Q: The target is a bacterial flavodoxin, with this sequence: MKIAVISYSLTGNNEVLAKGVAGALPAEHIRLTEDKRRTNATIFGDVVLGRTPKVRPGPESMAPYDLVIFVGPVWMGTAAFPFRAYFRRLKKEAKRYAYISLSGGSLGSNTKLSANLKKQTGRAPEAVVDLHIADLLPQDPKPTTKDIGAYRVSEETARRLTGTVVGKLREKVLKEA

The starting minibinder is: QINAEDEEEIYELFMQLIRLYIENDGDDEEITEEELERAFRAFKRMLKEFGKKNFDKFLSEAF

Co-folded model of the target and the binder:
């Protein structure tokens, strides 16, 4: 089985996680980039306008793989829009997939993420792993949105989160004993 | 829970964010009137789901 980890990251947290997961499976790591720098305004606008951002590489990069594991943020309760071209391609081509996110988490769990992914791809993801930055910060006092936005995952925390993610993938997606 | 006065206020906020989107070169494509109408309906749904207070947190945490 050929596996790709396909990542998108704004602050680097999801990229560090994606690198760890790809190394541990193992899997090929495909890092998505955009030509233009993201701001809150461009994220908001793409979400409400329903735009499909242009990304490199394009979704044809999925062709060699049997299983695709997306790692990226959650934007307004849905998967980050840079993946949208890939999800549109998955609607046309049956591939197994999962979604992994290290997101902010101050609004709680992203409970509609799986349903939204199913709507975009035509199939339910085999797993959703919804990790929260808010849970990684000291809780006394409770982290602010500024604390969450400034968070950069340490190497040690990345290894721990990778172990959690890979364990869930092996159980739910790879069905390994 | 959205009345006419709140909707006018919400529309002003929406348009401020759209102007920022344009200023930040958010897309190469021109925004049509139909797209704006759909986007405003989507924005209203998001505010209803998250609430105004939580929406500011959401924007700060997208990253």
């Amino acid at each position: 089985m050929k596996i790709a980890v396909i990542s998108y990251s704004l602050t680097g947290n999801n990229e560090v996680l994606a690198k760890g997961v790809a190394g541990a499976l193992p899997a090929e790591h495909i890092r998505l980039t955009e030509d233009k720098r993201r701001t809150n305004a461009t994220i908001f606008g793409d979400v409400v306008l329903g735009r499909t951002p242009k990304v490199r590489p394009g979704p044809e990069s999925m062709a060699p793989y049997d299983l695709v594991i997306f790692v990226g943020p959650v934007w307004m309760g849905t998967a980050a829009f840079p993946f949208r071209a890939y999800f549109r391609r998955l609607k046309k081509e049956a591939k197994r997939y999962a979604y992994i996110s290290l997101s902010g988490g101050s609004l709680g769990s992203n409970t509609k993420l799986s349903a939204n992914l199913k709507k975009q791809t035509g199939r339910a993801p085999e797993a959703v792993v919804d990790l929260h930055i808010a849970d990684l910060l000291p809780q006394d006092p409770k982290p602010t949105t500024k604390d969450i936005g400034a968070y950069r995952v340490s190497e040690e925390t990345a290894r721990r989160l990778t172990g959690t993610v890979v364990g869930k993938l092996r159980e739910k997606v790879l069905k390994e004993a | 829970q959205i009345n006419a006065e709140d909707e006018e206020e919400i529309y002003e906020l929406f348009m401020q964010l759209i102007r920022l989107y344009i200023e930040n070169d958010g897309d190469d494509e021109e925004i049509t009137e139909e797209e704006l109408e759909r986007a405003f309906r989507a924005f209203k749904r998001m505010l209803k789901e998250f609430g105004k207070k939580n929406f500011d947190k959401f924007l700060s945490e997208a990253f």

A: Every structure and every effect on binding described here is a computed prediction, not a measurement.

Q: What does L59M, in the binder's third helix, do in round one?

A: The modelled interaction is essentially unchanged, so the starting design remains the template. Leu59 packs against target Phe44, whereas methionine rests on target Asn40 and adds a hydrogen bond involving backbone. A few contacts slip elsewhere, making this look like an even trade.

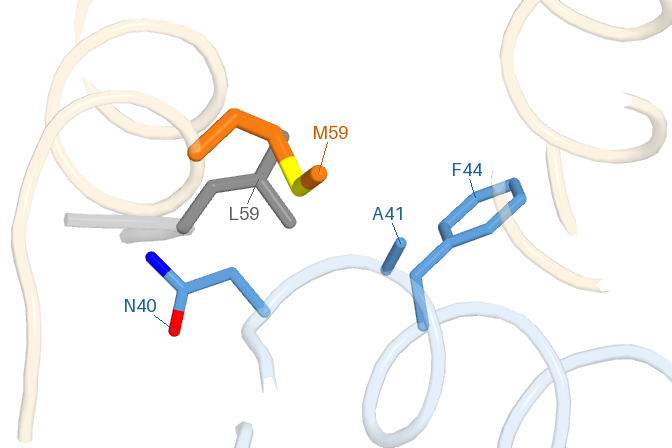
L59M near target Asn40 and Phe44, with the old binder laid onto the new pose, the old side chain gray, the new one orange and target residues blue. The close-ups each come from a single predicted structure, whose polar contacts are dashed; some don't hold up in repeat predictions, and the text doesn't count them.

Q: What about N24D+A62S, in the first helix and the tail?

A: The pair brings a large predicted gain and becomes the template. Asn24 only grazes the target, but aspartate hydrogen-bonds to target Thr39. Ser62 keeps alanine's contact with target Ile43 and adds hydrogen bonds to target Trp75 and the Met76 backbone. Both plausibly anchor the binder, though neither swap can be credited alone.

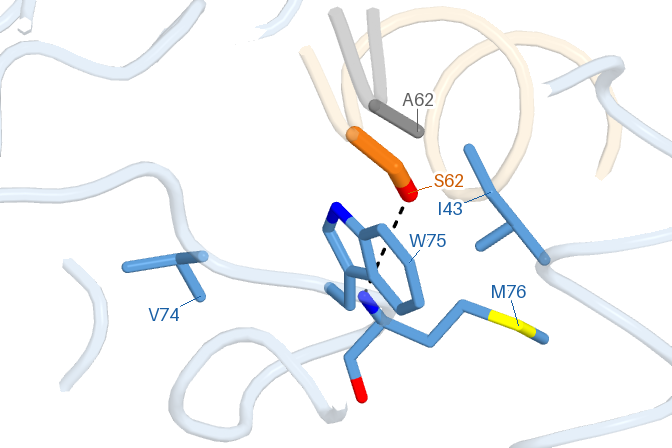
A62S beside target Ile43, Trp75 and Met76.

Q: How does A42R, in the second helix, fare?

A: It is predicted to stabilize the complex and is carried forward. Alanine hardly reaches target Val48. The much longer arginine lies against it and hydrogen-bonds to its backbone, so both the hydrocarbon stem and the polar tip probably contribute.

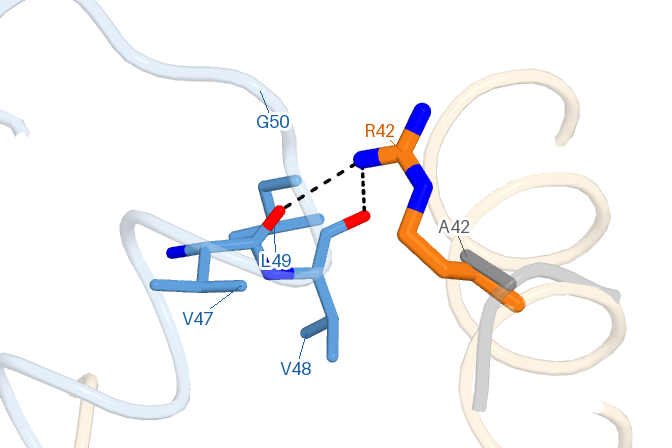
A42R beside target Val48 and Leu49.

Q: And F63V, at the binder's C-terminus?

A: The modelled interaction gets weaker, and Phe63 stays. Its ring touches target Leu10, Thr11, Ile133, Ile148 and Gly149. Valine keeps both isoleucines, reaches target Ser103 and bonds backbone to backbone with Thr11, but leaves Leu10 and Gly149. It may be too small for this largely nonpolar site.

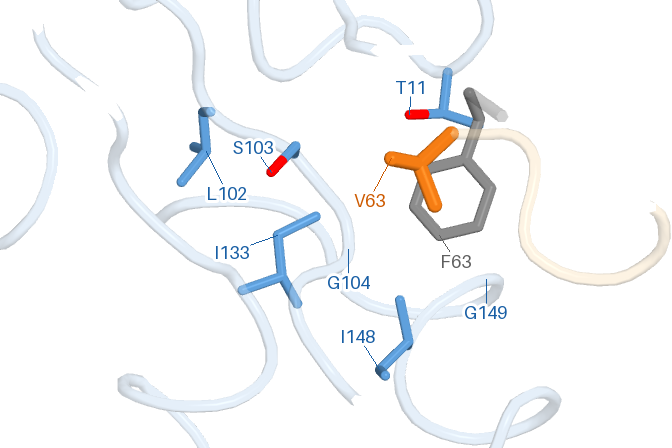
F63V among target Thr11, Ser103, Ile133 and Ile148.

Q: What happens with F63I?

A: This is superior by the score, and Ile63 joins the template. It retains the ring's contacts with target Thr11, Ile133 and Ile148, while binder Leu59 gains target Ile43. Since isoleucine also gives up Leu10 and Gly149, that loss alone cannot explain valine's result. An intermediate size may simply fit best.

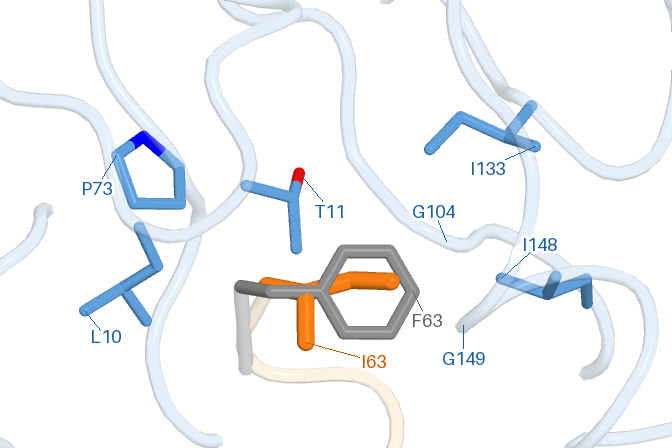
F63I among target Thr11, Ile133 and Ile148.

Q: What does S60N do in the third helix?

A: It makes no appreciable predicted difference, so Ser60 remains. Both small polar residues hydrogen-bond to target Asn40, and asparagine's added touch on target Thr145 apparently counts for little.

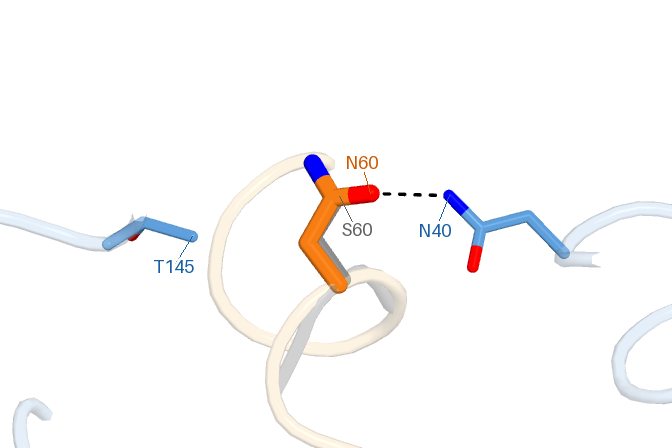
S60N with target Asn40 and Thr145.

Q: And E61Y, next door?

A: It is predicted to destabilize the complex greatly and is dropped. Glu61 hydrogen-bonds to target Ser106, including its backbone, and to Thr145, and packs against Ile148. Tyrosine holds no stable contact, and binder Phe55 and Phe58 lose some packing too. A bulky ring seems unable to replace a carboxylate among these hydrogen-bond donors.

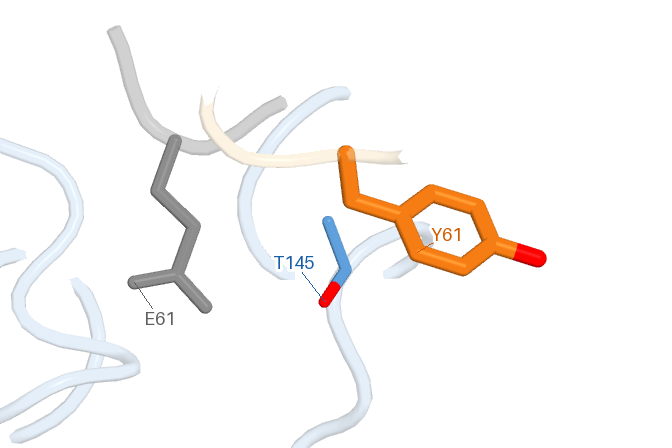
E61Y near target Thr145, with the old binder laid onto the new pose.

Q: How does I18M, in the first helix, compare?

A: It is inferior by the score, so Ile18 stays. Methionine keeps isoleucine's contact with target Phe44 and also reaches Leu49, but binder Tyr21 loses its hydrogen bond to target Asp46, and binder Met46 shifts from target Val48 to Val47. The longer chain may disturb its neighbours.

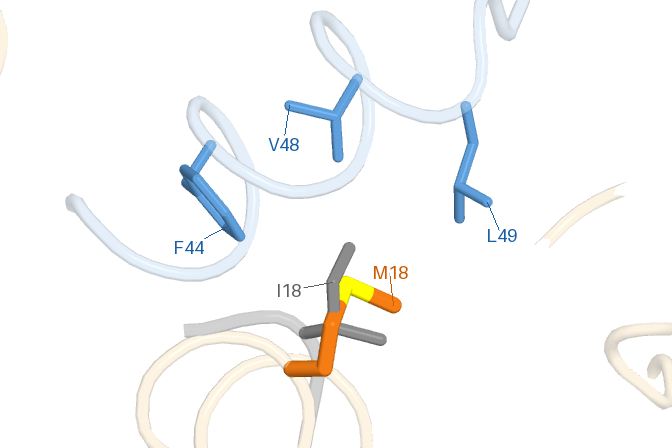
I18M with target Phe44, Val48 and Leu49.

Q: What comes of A39S+N54G, in the second and third helices?

A: The predicted loss is large, and neither is kept. Ser39 preserves alanine's packing on target Val48 and Leu49 and adds a hydrogen bond to the Val48 backbone. Gly54 nearly loses asparagine's contact with target Leu107, and binder Ser60 and Ser62 each lose a hydrogen bond. A hydroxyl on a greasy patch or a helix-loosening glycine could be responsible, but this round cannot separate them.

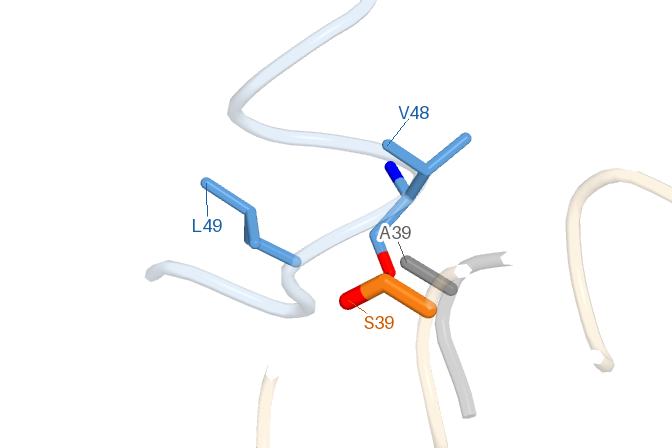
A39S against target Val48 and Leu49.

Q: What about E61D?

A: The modelled interaction holds about level, and the template keeps Glu61. Aspartate loses target Thr145 and Ile148 but still hydrogen-bonds to Ser106 and adds bonds to the Gly104 and Gly105 backbone. Set beside tyrosine, this suggests that a carboxylate at this target loop matters more than its exact reach.

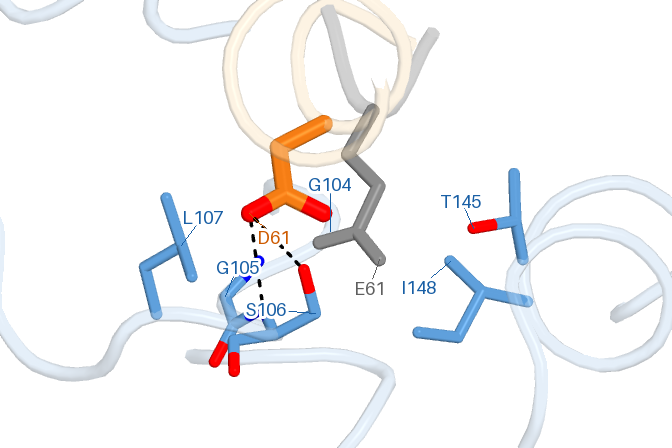
E61D beside target Gly104, Gly105, Ser106 and Thr145.

Q: How does D24T turn out?

A: The modelled interaction gets much weaker, so Asp24 stays. Threonine gives up the hydrogen bond to target Thr39 and merely packs on Thr42, while binder Arg42 loses its bond to the target Val48 backbone. Asparagine also lacked the Thr39 bond, which supports the idea that it is valuable.

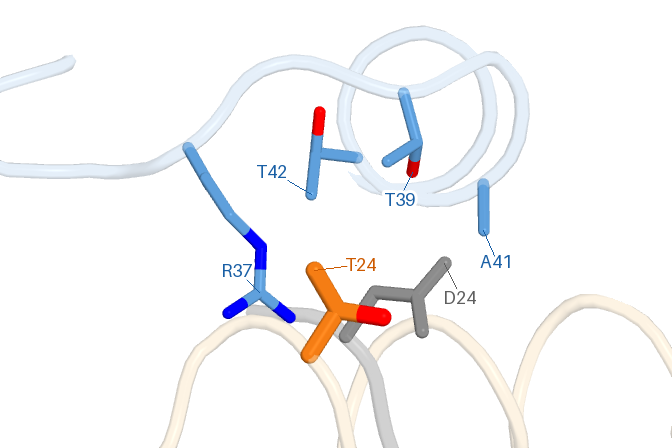
D24T near target Thr39 and Thr42.

Q: And N3T, near the binder's N-terminus?

A: It comes out as a predicted loss and is discarded. Neither residue makes lasting contact with the target. Binder Tyr21 and Ser60 lose hydrogen bonds elsewhere, but the contacts do not explain why.

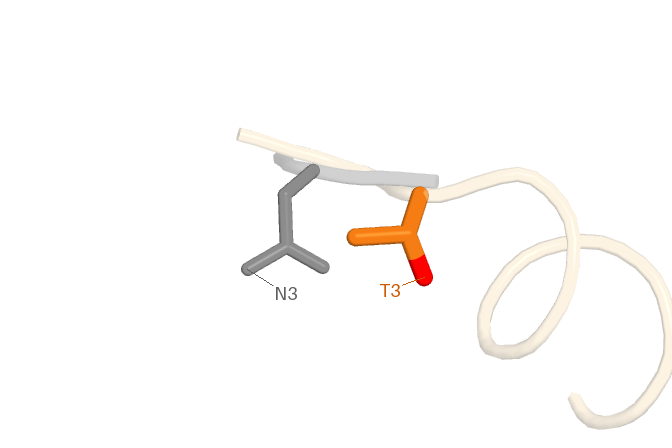
N3T, with no target residue close enough to be drawn.

Q: What does E29Q do, in the loop after the first helix?

A: It is neither superior nor inferior by the score, and Glu29 remains. The salt bridge with target Arg51 becomes a neutral hydrogen bond, so a polar partner seems sufficient here.

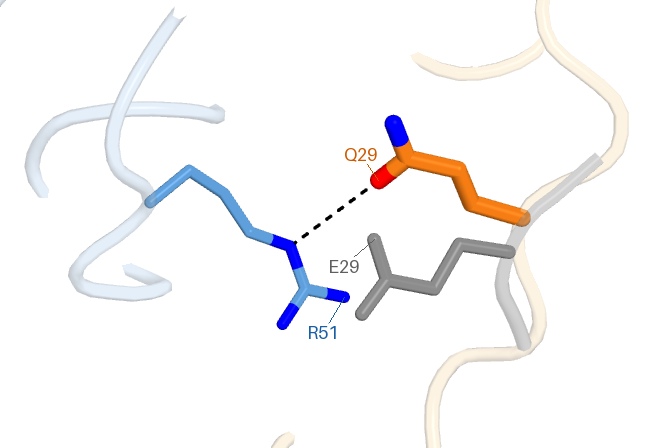
E29Q with target Arg51.

Q: How about L59F?

A: The swap is predicted to destabilize the complex and is not adopted. In the current template, Leu59 touches target Asn40, Ile43, Phe44 and Met76. Phenylalanine keeps only Asn40 and Phe44, and despite a new backbone hydrogen bond to Asn40, binder Ser60 and Glu61 each lose a bond. With methionine tolerated earlier, the rigid ring is probably the difficulty.

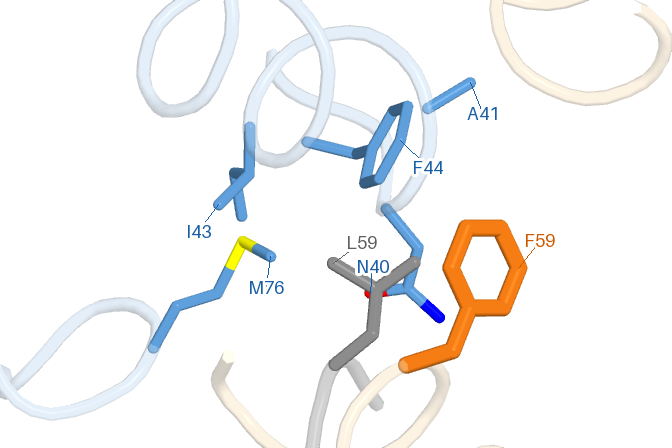
L59F among target Asn40, Ile43, Phe44 and Met76.

Q: And F58G, one position earlier?

A: The modelled interaction weakens, so Phe58 stays. Its ring covers target Met76, Gly77 and Leu107, which glycine can at most brush. Lost nonpolar packing is the likely cause, perhaps along with a less stable helix.

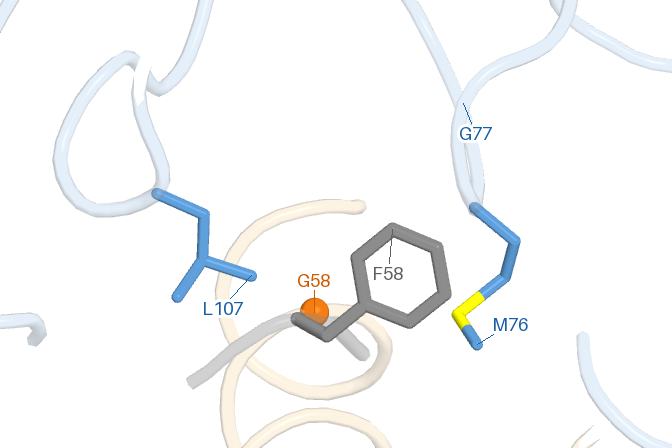
F58G with target Met76, Gly77 and Leu107.

Q: What happens with L17G+I18M?

A: The pair is inferior by the score and is left out. Gly17 all but abandons leucine's contact with target Phe44, while Met18 again touches Phe44 and Leu49. Binder Phe14 and Phe43 pick up target Val48, evidently without making up the difference. I18M is a predicted loss by itself, so glycine's share is unclear.

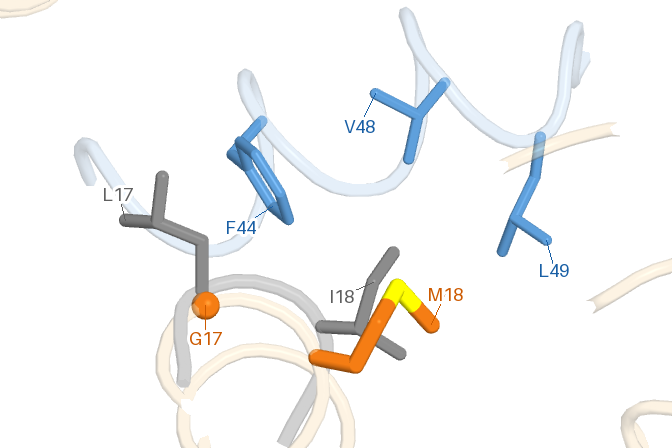
L17G+I18M near target Phe44, Val48 and Leu49.

Q: What does D25Y do at the end of the first helix?

A: It gives a predicted loss, and Asp25 is retained. Aspartate forms a salt bridge with target Lys36 but sits near the like-charged target Asp46. Tyrosine removes that repulsion, packs on target Lys36 and Thr42, and hydrogen-bonds to Arg38 and Asp46. The lost salt bridge, or contacts lost by binder Phe58 and Ser60, may outweigh those additions.

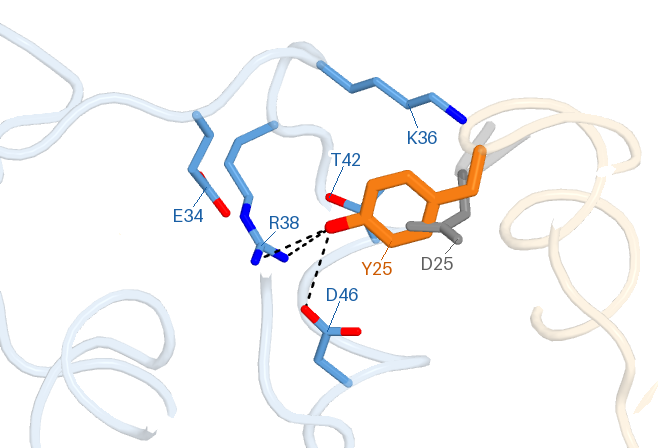
D25Y among target Lys36, Arg38, Thr42 and Asp46.

Q: Which design is best overall?

A: The template carrying N24D+A42R+A62S+F63I is far superior to the start by the score, and its interface is predicted with confidence. Its sequence is: QINAEDEEEIYELFMQLIRLYIEDDGDDEEITEEELERAFRRFKRMLKEFGKKNFDKFLSESI

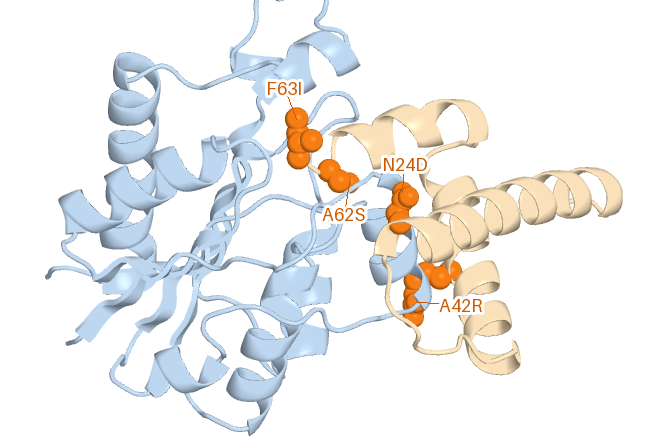
The whole final complex, with the target pale blue, the binder pale orange and side chains that differ from the start as orange spheres.

Q: What does this target want from a binder?

A: The predictions favor a nonpolar core with well-placed polar anchors. Binder Phe14, Leu17, Ile18, Phe43, Phe55 and Leu59 surround target Phe44, while binder Phe58 covers target Met76 and Leu107. Binder position 59 suits leucine or methionine, and position 63 prefers isoleucine to valine or phenylalanine against target Ile133 and Ile148.

Around that core, they favor a carboxylate at binder position 61 for the target's Ser106 loop, Asp24 for target Thr39, Asp25 for target Lys36, and Arg42 for target Val48. Ser62, beside target Trp75 and Met76, belongs to the best design but is never tested alone. Binder positions 29 and 60 accept similar polar residues.

The swaps to avoid are aromatic rings at binder positions 25, 59 and 61, threonine at 3 or 24, methionine at 18, and glycine at 58, along with the A39S+N54G pair. An added hydrogen bond does not guarantee a predicted gain, especially when existing packing or anchors give way.